What is the target? It is a pleckstrin homology domain-containing protein from the bacterium Parvularcula, and the chain shown may be only one domain of it.

Target sequence: MSLLFGTAGRIGNDKALRQLQDFLLEGEEILLAFKVVRDVHALTTRRILSLNVQGVTGSKKELRTIPWSKVSAFSIESAGTFDMDAELKLYVSGLAPIEIKLDKGTPFAEVQRVLAQRVAG

What is the binder? It is a minibinder of 63 residues built from helices, and it begins as this design.

Starting design: SEFEKLYLIFEDFVENDADGSDADFDDFVNQANRYAKSAEARRFAKYLIRRALEIRRAKRAAQ

Where do the two meet? The target's site combines a greasy patch around F5 and V37, a cluster of positive charges (K15, R18, K35 and R38), and a lone acid, D103, near T7. On the binder, helix 1 lays K5, L8 and I9 against V37, while D12 pairs with K35 and D17 with K15 and R18. Helix 2 adds D24 against R18, D27 against K15, and R34 against D103. Its Q31 and Y35 side chains hydrogen-bond to the target's backbone at V37 and T7.

How are the swaps judged? Structures and outcomes alike are computed, not measured: each effect is inferred from how a structure prediction model rates the interface. Whether any of these designs really binds is unknown.

## Y35Q

Can you please tell me, is the Y35Q mutant better, worse, or the same as the current lead, here the starting design, for binding the target? Worse, by prediction, so the lead stays as it is. In the lead, Y35 on helix 2 hydrogen-bonds to the target's backbone at T7 and rests against V37. With Q35 the model finds no placement it trusts, so no new contacts can be read. Glutamine is polar but has no aromatic ring, and the likely loss is the ring's cover over V37.

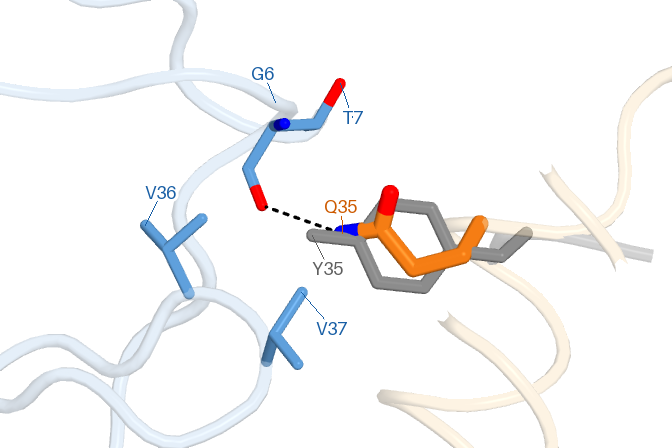
Close-up of Y35Q with the old side chain in gray, the new one in orange, and target residues G6, T7, V36 and V37 in blue. In every panel, a dashed line is a polar contact in that particular model; the text goes by what most predictions agree on, which may be fewer bonds.

## D24E/R34K

What does D24E/R34K do to binding? It is predicted to weaken it greatly, and neither swap is kept. Both sites are on helix 2: D24 pairs with the target's R18, while R34 lies against T7 and D103 and forms a salt bridge with D103. Each swap keeps its charge, yet the mutant has no dependable pose. Charge alone therefore doesn't explain the result; side-chain size may matter, but the pair can't show at which position.

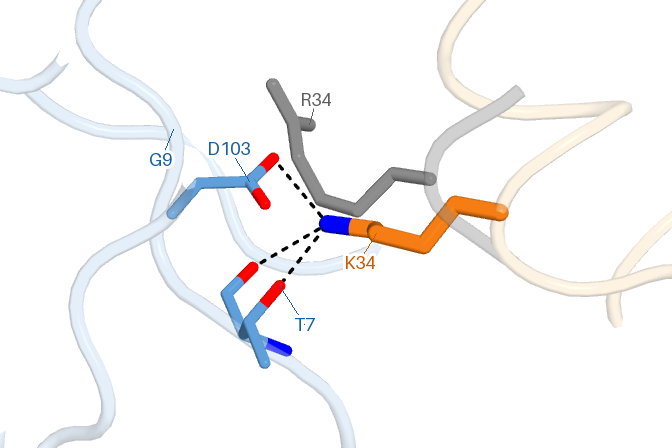
Close-up of R34K with target residues T7, G9 and D103.

## D17Y/D24E

Consider D17Y/D24E. Does it raise, lower, or preserve binding to the target? The prediction is that it lowers it, by a large margin, and the lead is unchanged. D17, near the end of helix 1, bridges the target's K15 and R18, and D24 also pairs with R18. The model can't place this mutant reliably. Y17 has no negative charge to offer two basic residues, which is a plausible part of the trouble, though D24E changes at the same time and may share the blame.

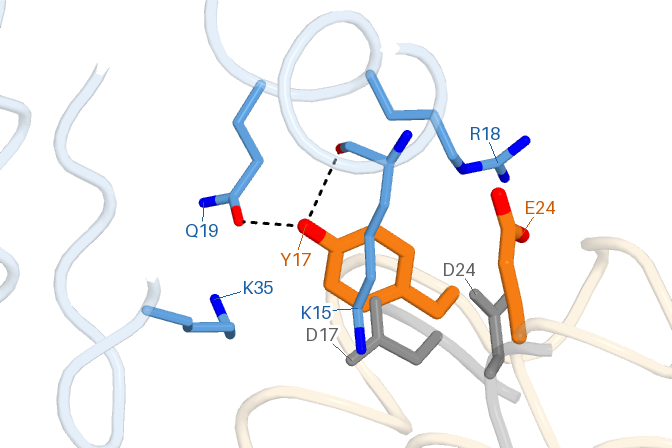
Close-up of D17Y and D24E with target residues K15, R18, Q19 and K35.

## R34D/Y35I

Would the R34D/Y35I mutant bind the target weaker than the current lead, or stronger? Weaker, most likely, and by a lot on the model's reckoning; the lead stands. R34 gives the target's D103 a positive partner, and its neighbor Y35 reaches the T7 backbone and covers V37. No convincing pose emerges for the mutant. D34 would set a negative charge near another one, and I35 is greasy but can't form a side-chain hydrogen bond. Either could hurt, and the pair doesn't separate them.

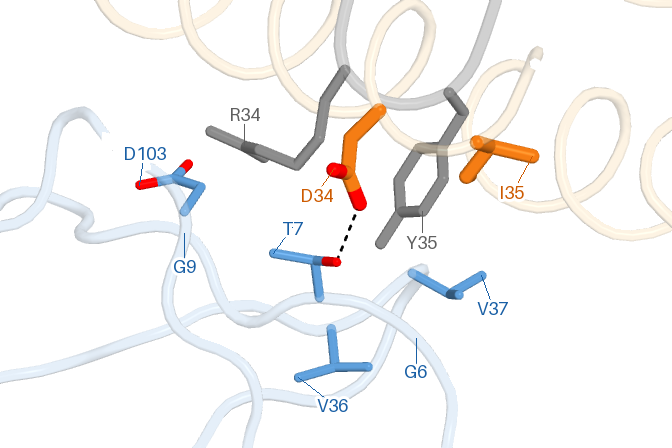
Close-up of R34D and Y35I with target residues G6, T7, G9, V36, V37 and D103.

## D12A/Y35S

Is the D12A/Y35S mutant better, worse, or the same as the current lead? Far worse, the model predicts, and neither swap carries forward. D12 on helix 1 pairs with the target's K35 and touches R38; Y35 holds its place at T7 and V37. Both new side chains are small, and A12 also gives up the charge that suits K35. The loss of charge and bulk probably matters, but the uncertain pose leaves the two effects tangled.

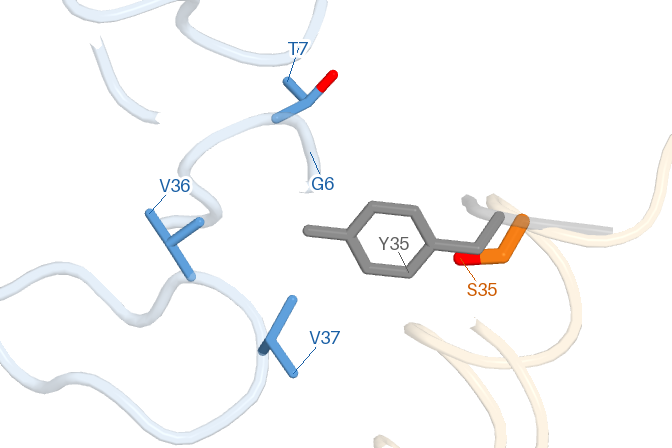
Close-up of Y35S with target residues G6, T7, V36 and V37.

## D24R

What does D24R do to binding on its own? It weakens it severely, according to the prediction, so D24 stays. In the lead, D24 forms a salt bridge with the target's R18. R24 reverses the charge, placing positive near positive, and the model no longer commits to a pose. Repulsion from this basic corner is the natural inference, and here no second swap clouds it.

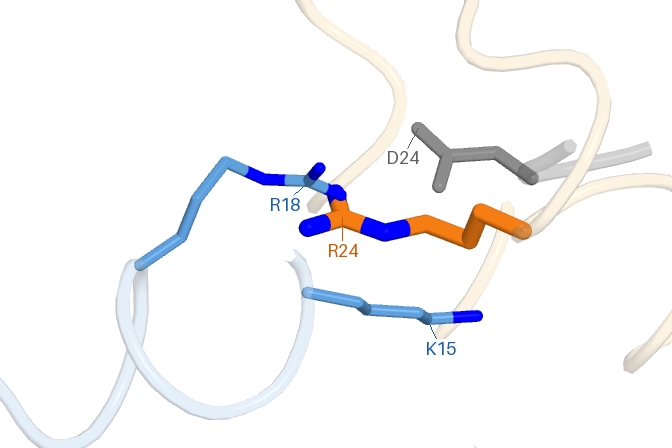
Close-up of D24R, with the mutant laid onto the earlier design's pose, and target residues K15 and R18.

## D24W/R34H

Consider D24W/R34H. Does it raise, lower, or preserve binding? It is expected to lower it, again by a wide margin, and the lead is kept. W24 is large and uncharged where D24 had paired with R18. H34 is smaller than arginine and is often uncharged near neutral pH, which makes it a less certain partner for D103. The mutant's pose is too doubtful to show contacts. Weakened charge pairing is a fair guess, with no way to divide the cost between the two positions.

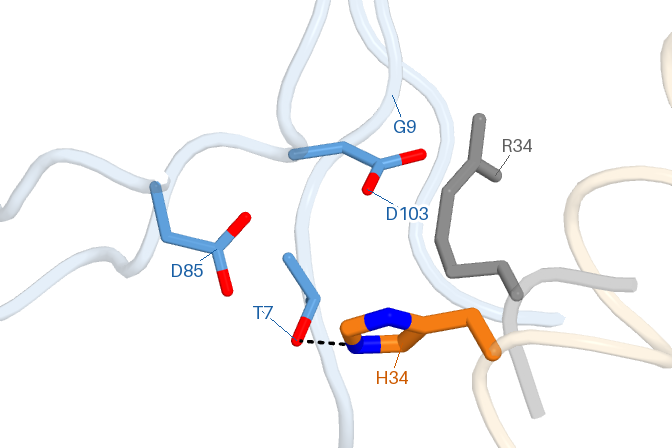
Close-up of R34H with target residues T7, G9, D85 and D103.

## Y35E

Would the Y35E mutant bind the target weaker than the current lead, or stronger? Weaker, most likely, as modelled, and Y35 remains. This time the pose can be read. E35 still hydrogen-bonds to the T7 backbone through its side chain, but it no longer touches V37. So the hydrogen bond alone doesn't seem to be enough. A charged side chain is a poor match for a greasy valine, and the lost aromatic cover probably accounts for the drop.

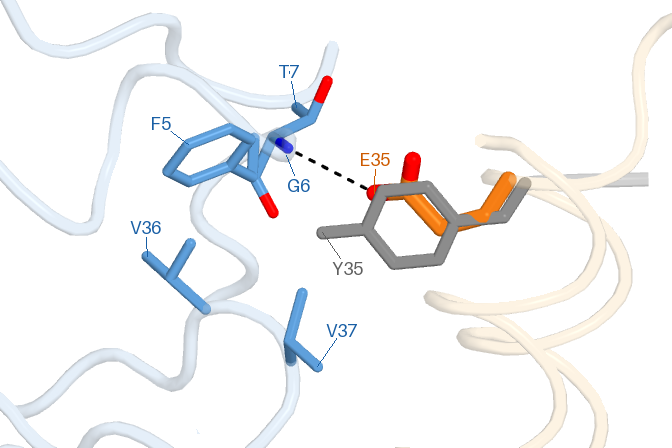
Close-up of Y35E with target residues F5, G6, T7, V36 and V37.

## E11D/E15R

Is the E11D/E15R mutant better, worse, or the same as the current lead? Better, by prediction, and both swaps enter the lead. On helix 1, E11 only grazes the target's V56, and D11 does little more, grazing V56 and T57. E15 has no lasting contact, whereas R15 settles against T57. Y35 also gains a side-chain hydrogen bond to the V37 backbone. The longer R15 may help by reaching T57, but the swaps arrive together, so the gain belongs to the pair.

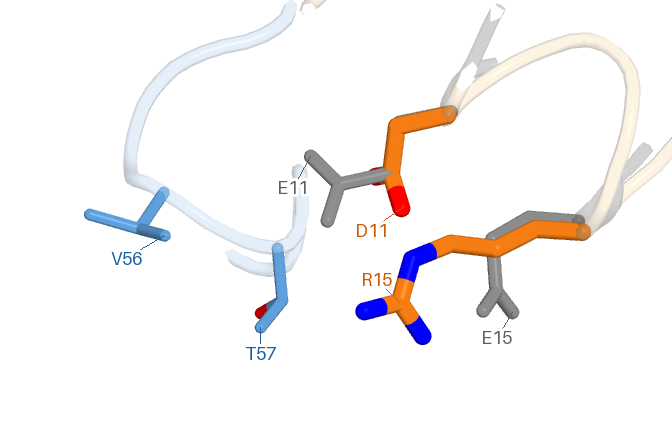
Close-up of E15R and E11D with target residues V56 and T57.

## D17E/S21P

What does D17E/S21P do to binding? It strengthens it, the model predicts, and both swaps join the lead. D17 had bridged K15 and R18; E17 keeps the negative charge and bridges K15 and K35 instead. In the loop between helices 1 and 2, S21 touched nothing steadily, while P21 rests on R18. Elsewhere D24 now also lies against K15, and Q31 against V37. The fuller contact with the basic cluster fits the gain, though neither swap can claim it alone.

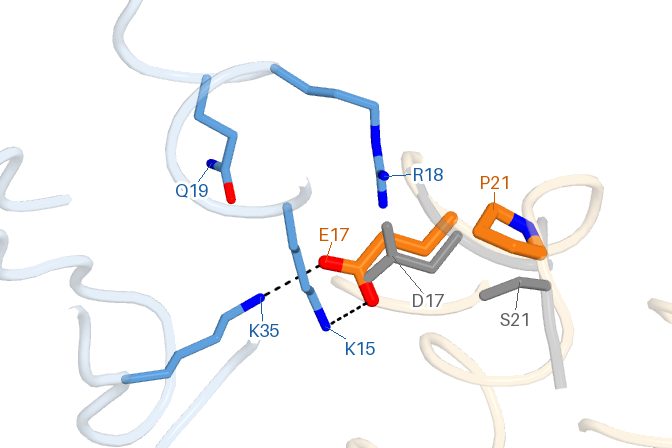
Close-up of D17E and S21P with target residues K15, R18, Q19 and K35.

## P21Q

Consider P21Q. Does it raise, lower, or preserve binding to the target? It lowers it sharply, by prediction, so P21 stays. Q21 loses the contact with R18, and the damage spreads: E17 no longer bridges K15 or K35, and D24 lets go of R18. D27 picks up a salt bridge with K35, which doesn't make up for the rest. The lost charge pairs are the likeliest cost. In this lead, one loop residue appears to affect how its acidic neighbors meet the target.

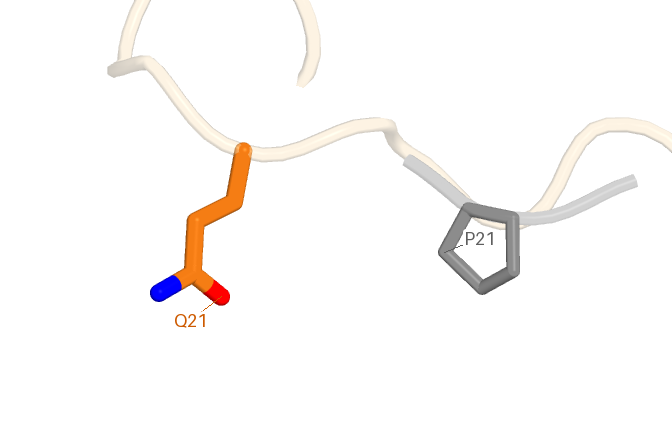
Close-up of P21Q, with the old binder laid onto the new pose and no target residue near enough to be drawn.

## D12Q/R34K

Would the D12Q/R34K mutant bind the target weaker than the current lead, or stronger? Weaker, most likely, and the predicted drop is large; the lead is untouched. Q12 is close to aspartate in character but uncharged, so it can't form the salt bridge D12 makes with K35. K34 keeps its positive charge opposite D103. The model gives no pose worth reading for contacts. The missing charge at position 12 is one plausible cause, with R34K as a possible partner in it.

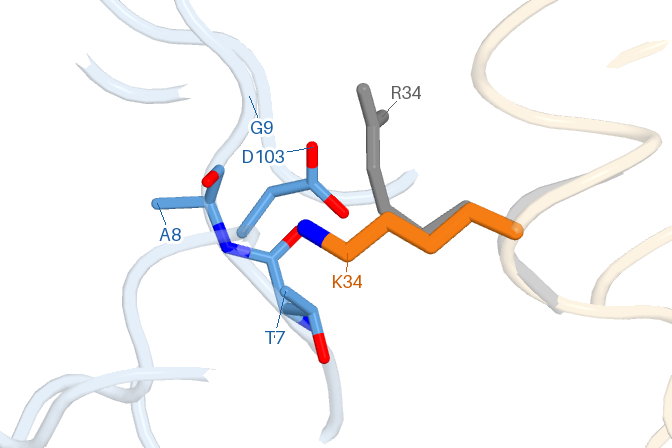
Close-up of R34K, with the mutant laid onto the earlier design's pose, and target residues T7, A8, G9 and D103.

## Q31A

Is the Q31A mutant better, worse, or the same as the current lead? Better, the model predicts, and A31 is carried forward. Q31 on helix 2 hydrogen-bonds to the V37 backbone and lies against V37. A31 does neither and has no steady contact of its own, so the listed contacts don't explain the gain. One cautious inference is that a small, nonpolar side chain suits the space beside V37 better than a larger polar one.

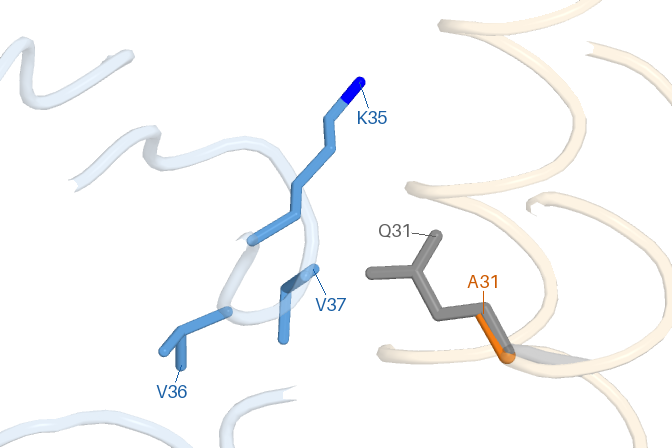
Close-up of Q31A with target residues K35, V36 and V37.

## R34G

What does R34G do to binding? It is predicted to weaken it drastically, and R34 stays. Glycine has no side chain, so the contacts with T7 and D103 vanish along with the salt bridge to D103. This swap is made alone, so the loss can be tied to position 34. The missing positive charge and bulk are the evident suspects.

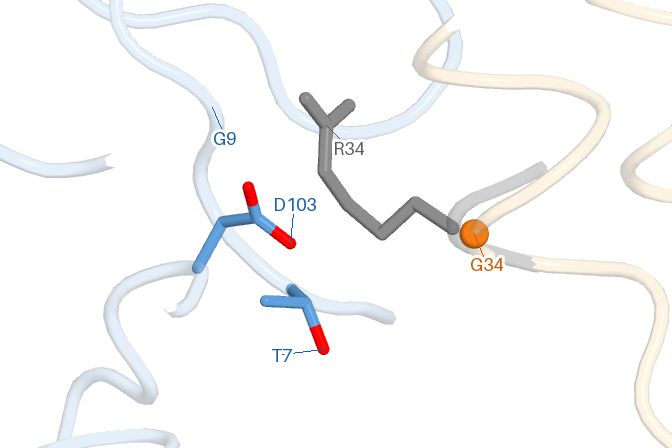
Close-up of R34G with target residues T7, G9 and D103.

## L8W

Consider L8W. Does it raise, lower, or preserve binding? It lowers it, on the model's estimate, and L8 is kept. L8 sits on helix 1 against the target's V37 and R38, and W8 touches the same two residues. The contacts therefore don't account for the loss. Tryptophan is much larger than leucine, so a tighter fit than the space allows is possible, but that is only a guess.

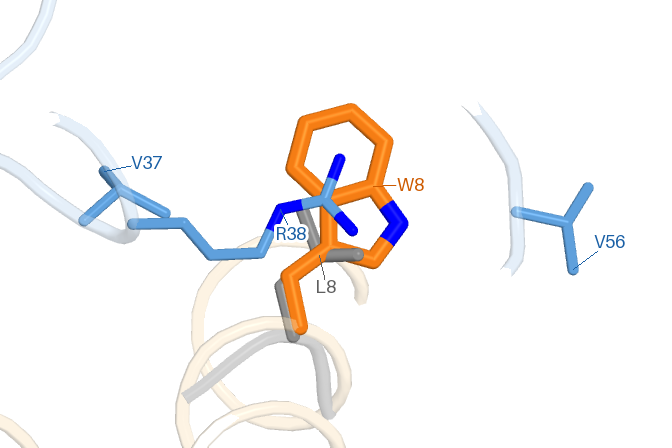
Close-up of L8W with target residues V37, R38 and V56.

## L8D/R34F

Would the L8D/R34F mutant bind the target weaker than the current lead, or stronger? Weaker, most likely, with a large predicted loss, and neither swap is adopted. D8 puts a charge where a greasy side chain had met V37, and F34 takes away the positive partner of D103. The model has no firm pose to offer. Both changes run against the local chemistry, so both are suspects, and their shares can't be told apart.

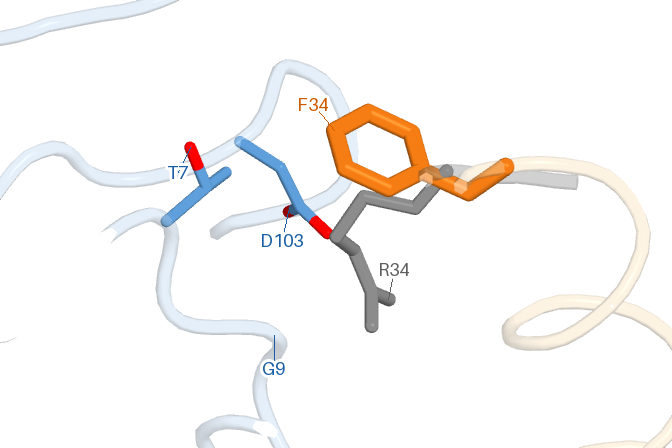
Close-up of R34F with target residues T7, G9 and D103.

## L8F/R34K

Is the L8F/R34K mutant better, worse, or the same as the current lead? Far worse, by prediction, so L8 and R34 remain. F8 still meets R38 but loses V37. K34 keeps the salt bridge with D103 and gains a side-chain hydrogen bond to the T7 backbone, while Y35 loses its contact with T7. Keeping the charge pair evidently isn't enough here. Less cover over V37 may contribute, but the two swaps share the result.

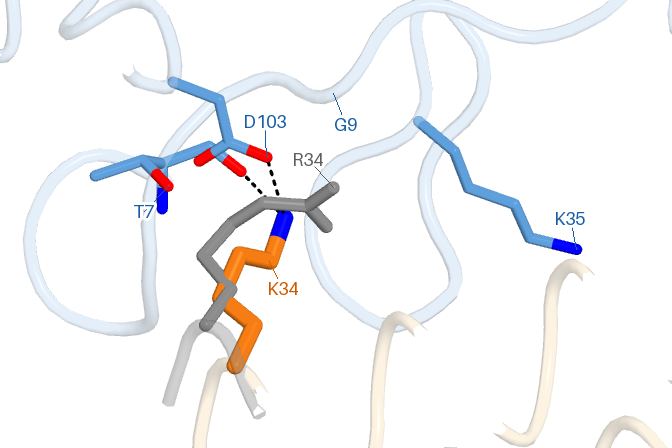
Close-up of R34K with target residues T7, G9, K35 and D103.

## R15Y/D24G

What does R15Y/D24G do to binding? It weakens it greatly, the model predicts, and the lead holds. Y15 loses R15's contact with T57, and G24 gives up D24's salt bridges with K15 and R18. E17 also drops K15 and K35, and P21 leaves R18. In exchange, the binder's D19 pairs with R18, and A18 hydrogen-bonds to R18 through its own backbone. The net loss of charge pairing probably dominates, though the swaps can't be judged separately.

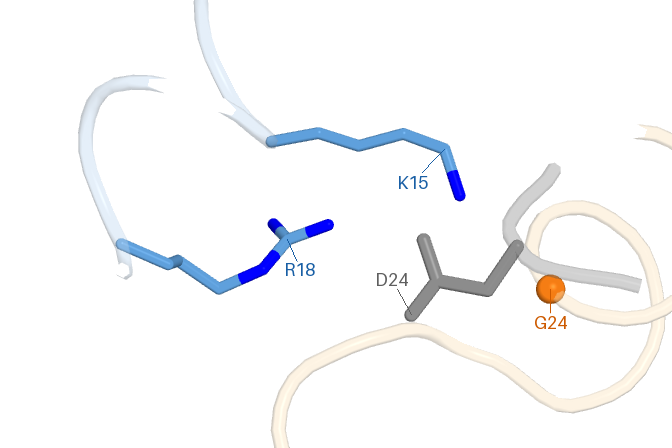
Close-up of D24G with target residues K15 and R18.

## R42K

Consider R42K. Does it raise, lower, or preserve binding to the target? It preserves it, or very nearly, by prediction, and the lead keeps R42. This position is on helix 3, and neither R42 nor K42 has a steady contact with the target. The swap also keeps the positive charge, so a quiet result is unsurprising.

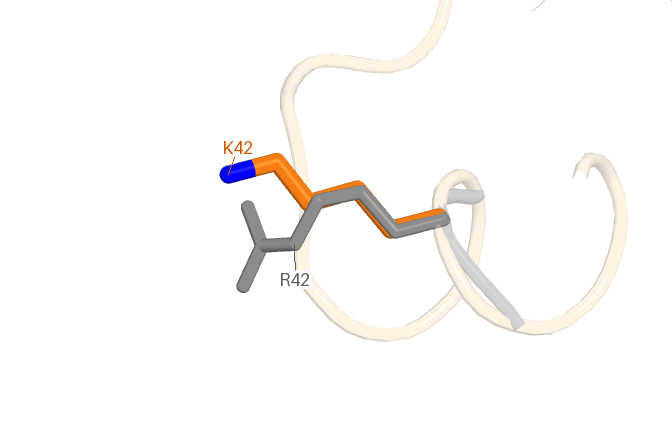
Close-up of R42K, with no target residue near enough to be drawn.

## The final design

Which design ends up best? It is the starting design with E11D/E15R/D17E/S21P/Q31A, predicted to bind far better than the start, with a confidently modelled interface.

Final design: SEFEKLYLIFDDFVRNEADGPDADFDDFVNAANRYAKSAEARRFAKYLIRRALEIRRAKRAAQ

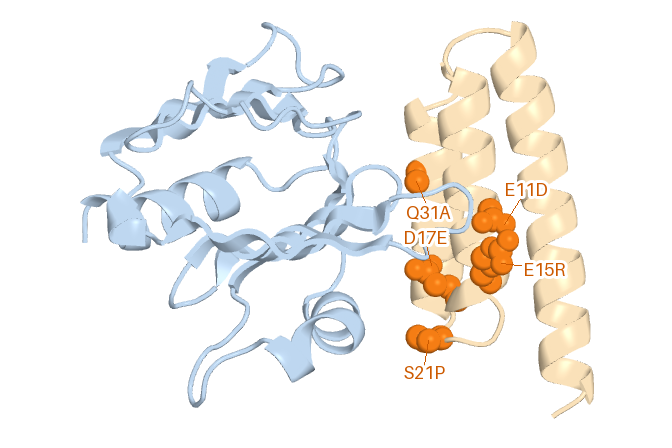
The whole final complex, with the target in pale blue, the binder in pale orange, and the side chains that differ from the start as orange spheres.

## What this target wants from a binder

What do the predictions favor on helix 1? A leucine at position 8, against V37 and R38: tryptophan alone does worse, while phenylalanine and aspartate fail only in company with changes at R34. They also favor acids facing the basic cluster. D12 pairs with K35, and both uncharged replacements fare badly, though always beside another swap. E17 bridges K15 and K35 in the final design, and R15 reaches T57, but each came in with a partner.

What about the loop and helix 2? Proline at 21 clearly beats glutamine in the improved design; its edge over serine is less certain, because D17E came with it. D24 should stay acidic: arginine alone is very costly, and even glutamate fails, though only alongside other swaps. Position 31 favors small alanine over glutamine. R34 answers D103, and removing its side chain is very costly; lysine never rescues it, but was only tried in pairs. Y35 needs both its hydrogen bonding and its aromatic cover over V37, since neither glutamine nor glutamate replaces it.

What should be avoided? Positive charge facing K15 and R18, loss of the positive charge facing D103, and polar or charged side chains in place of the greasy ones over V37. What stays open? K5, I9 and D27 touch the target but were never varied, so their worth is inferred from contacts alone.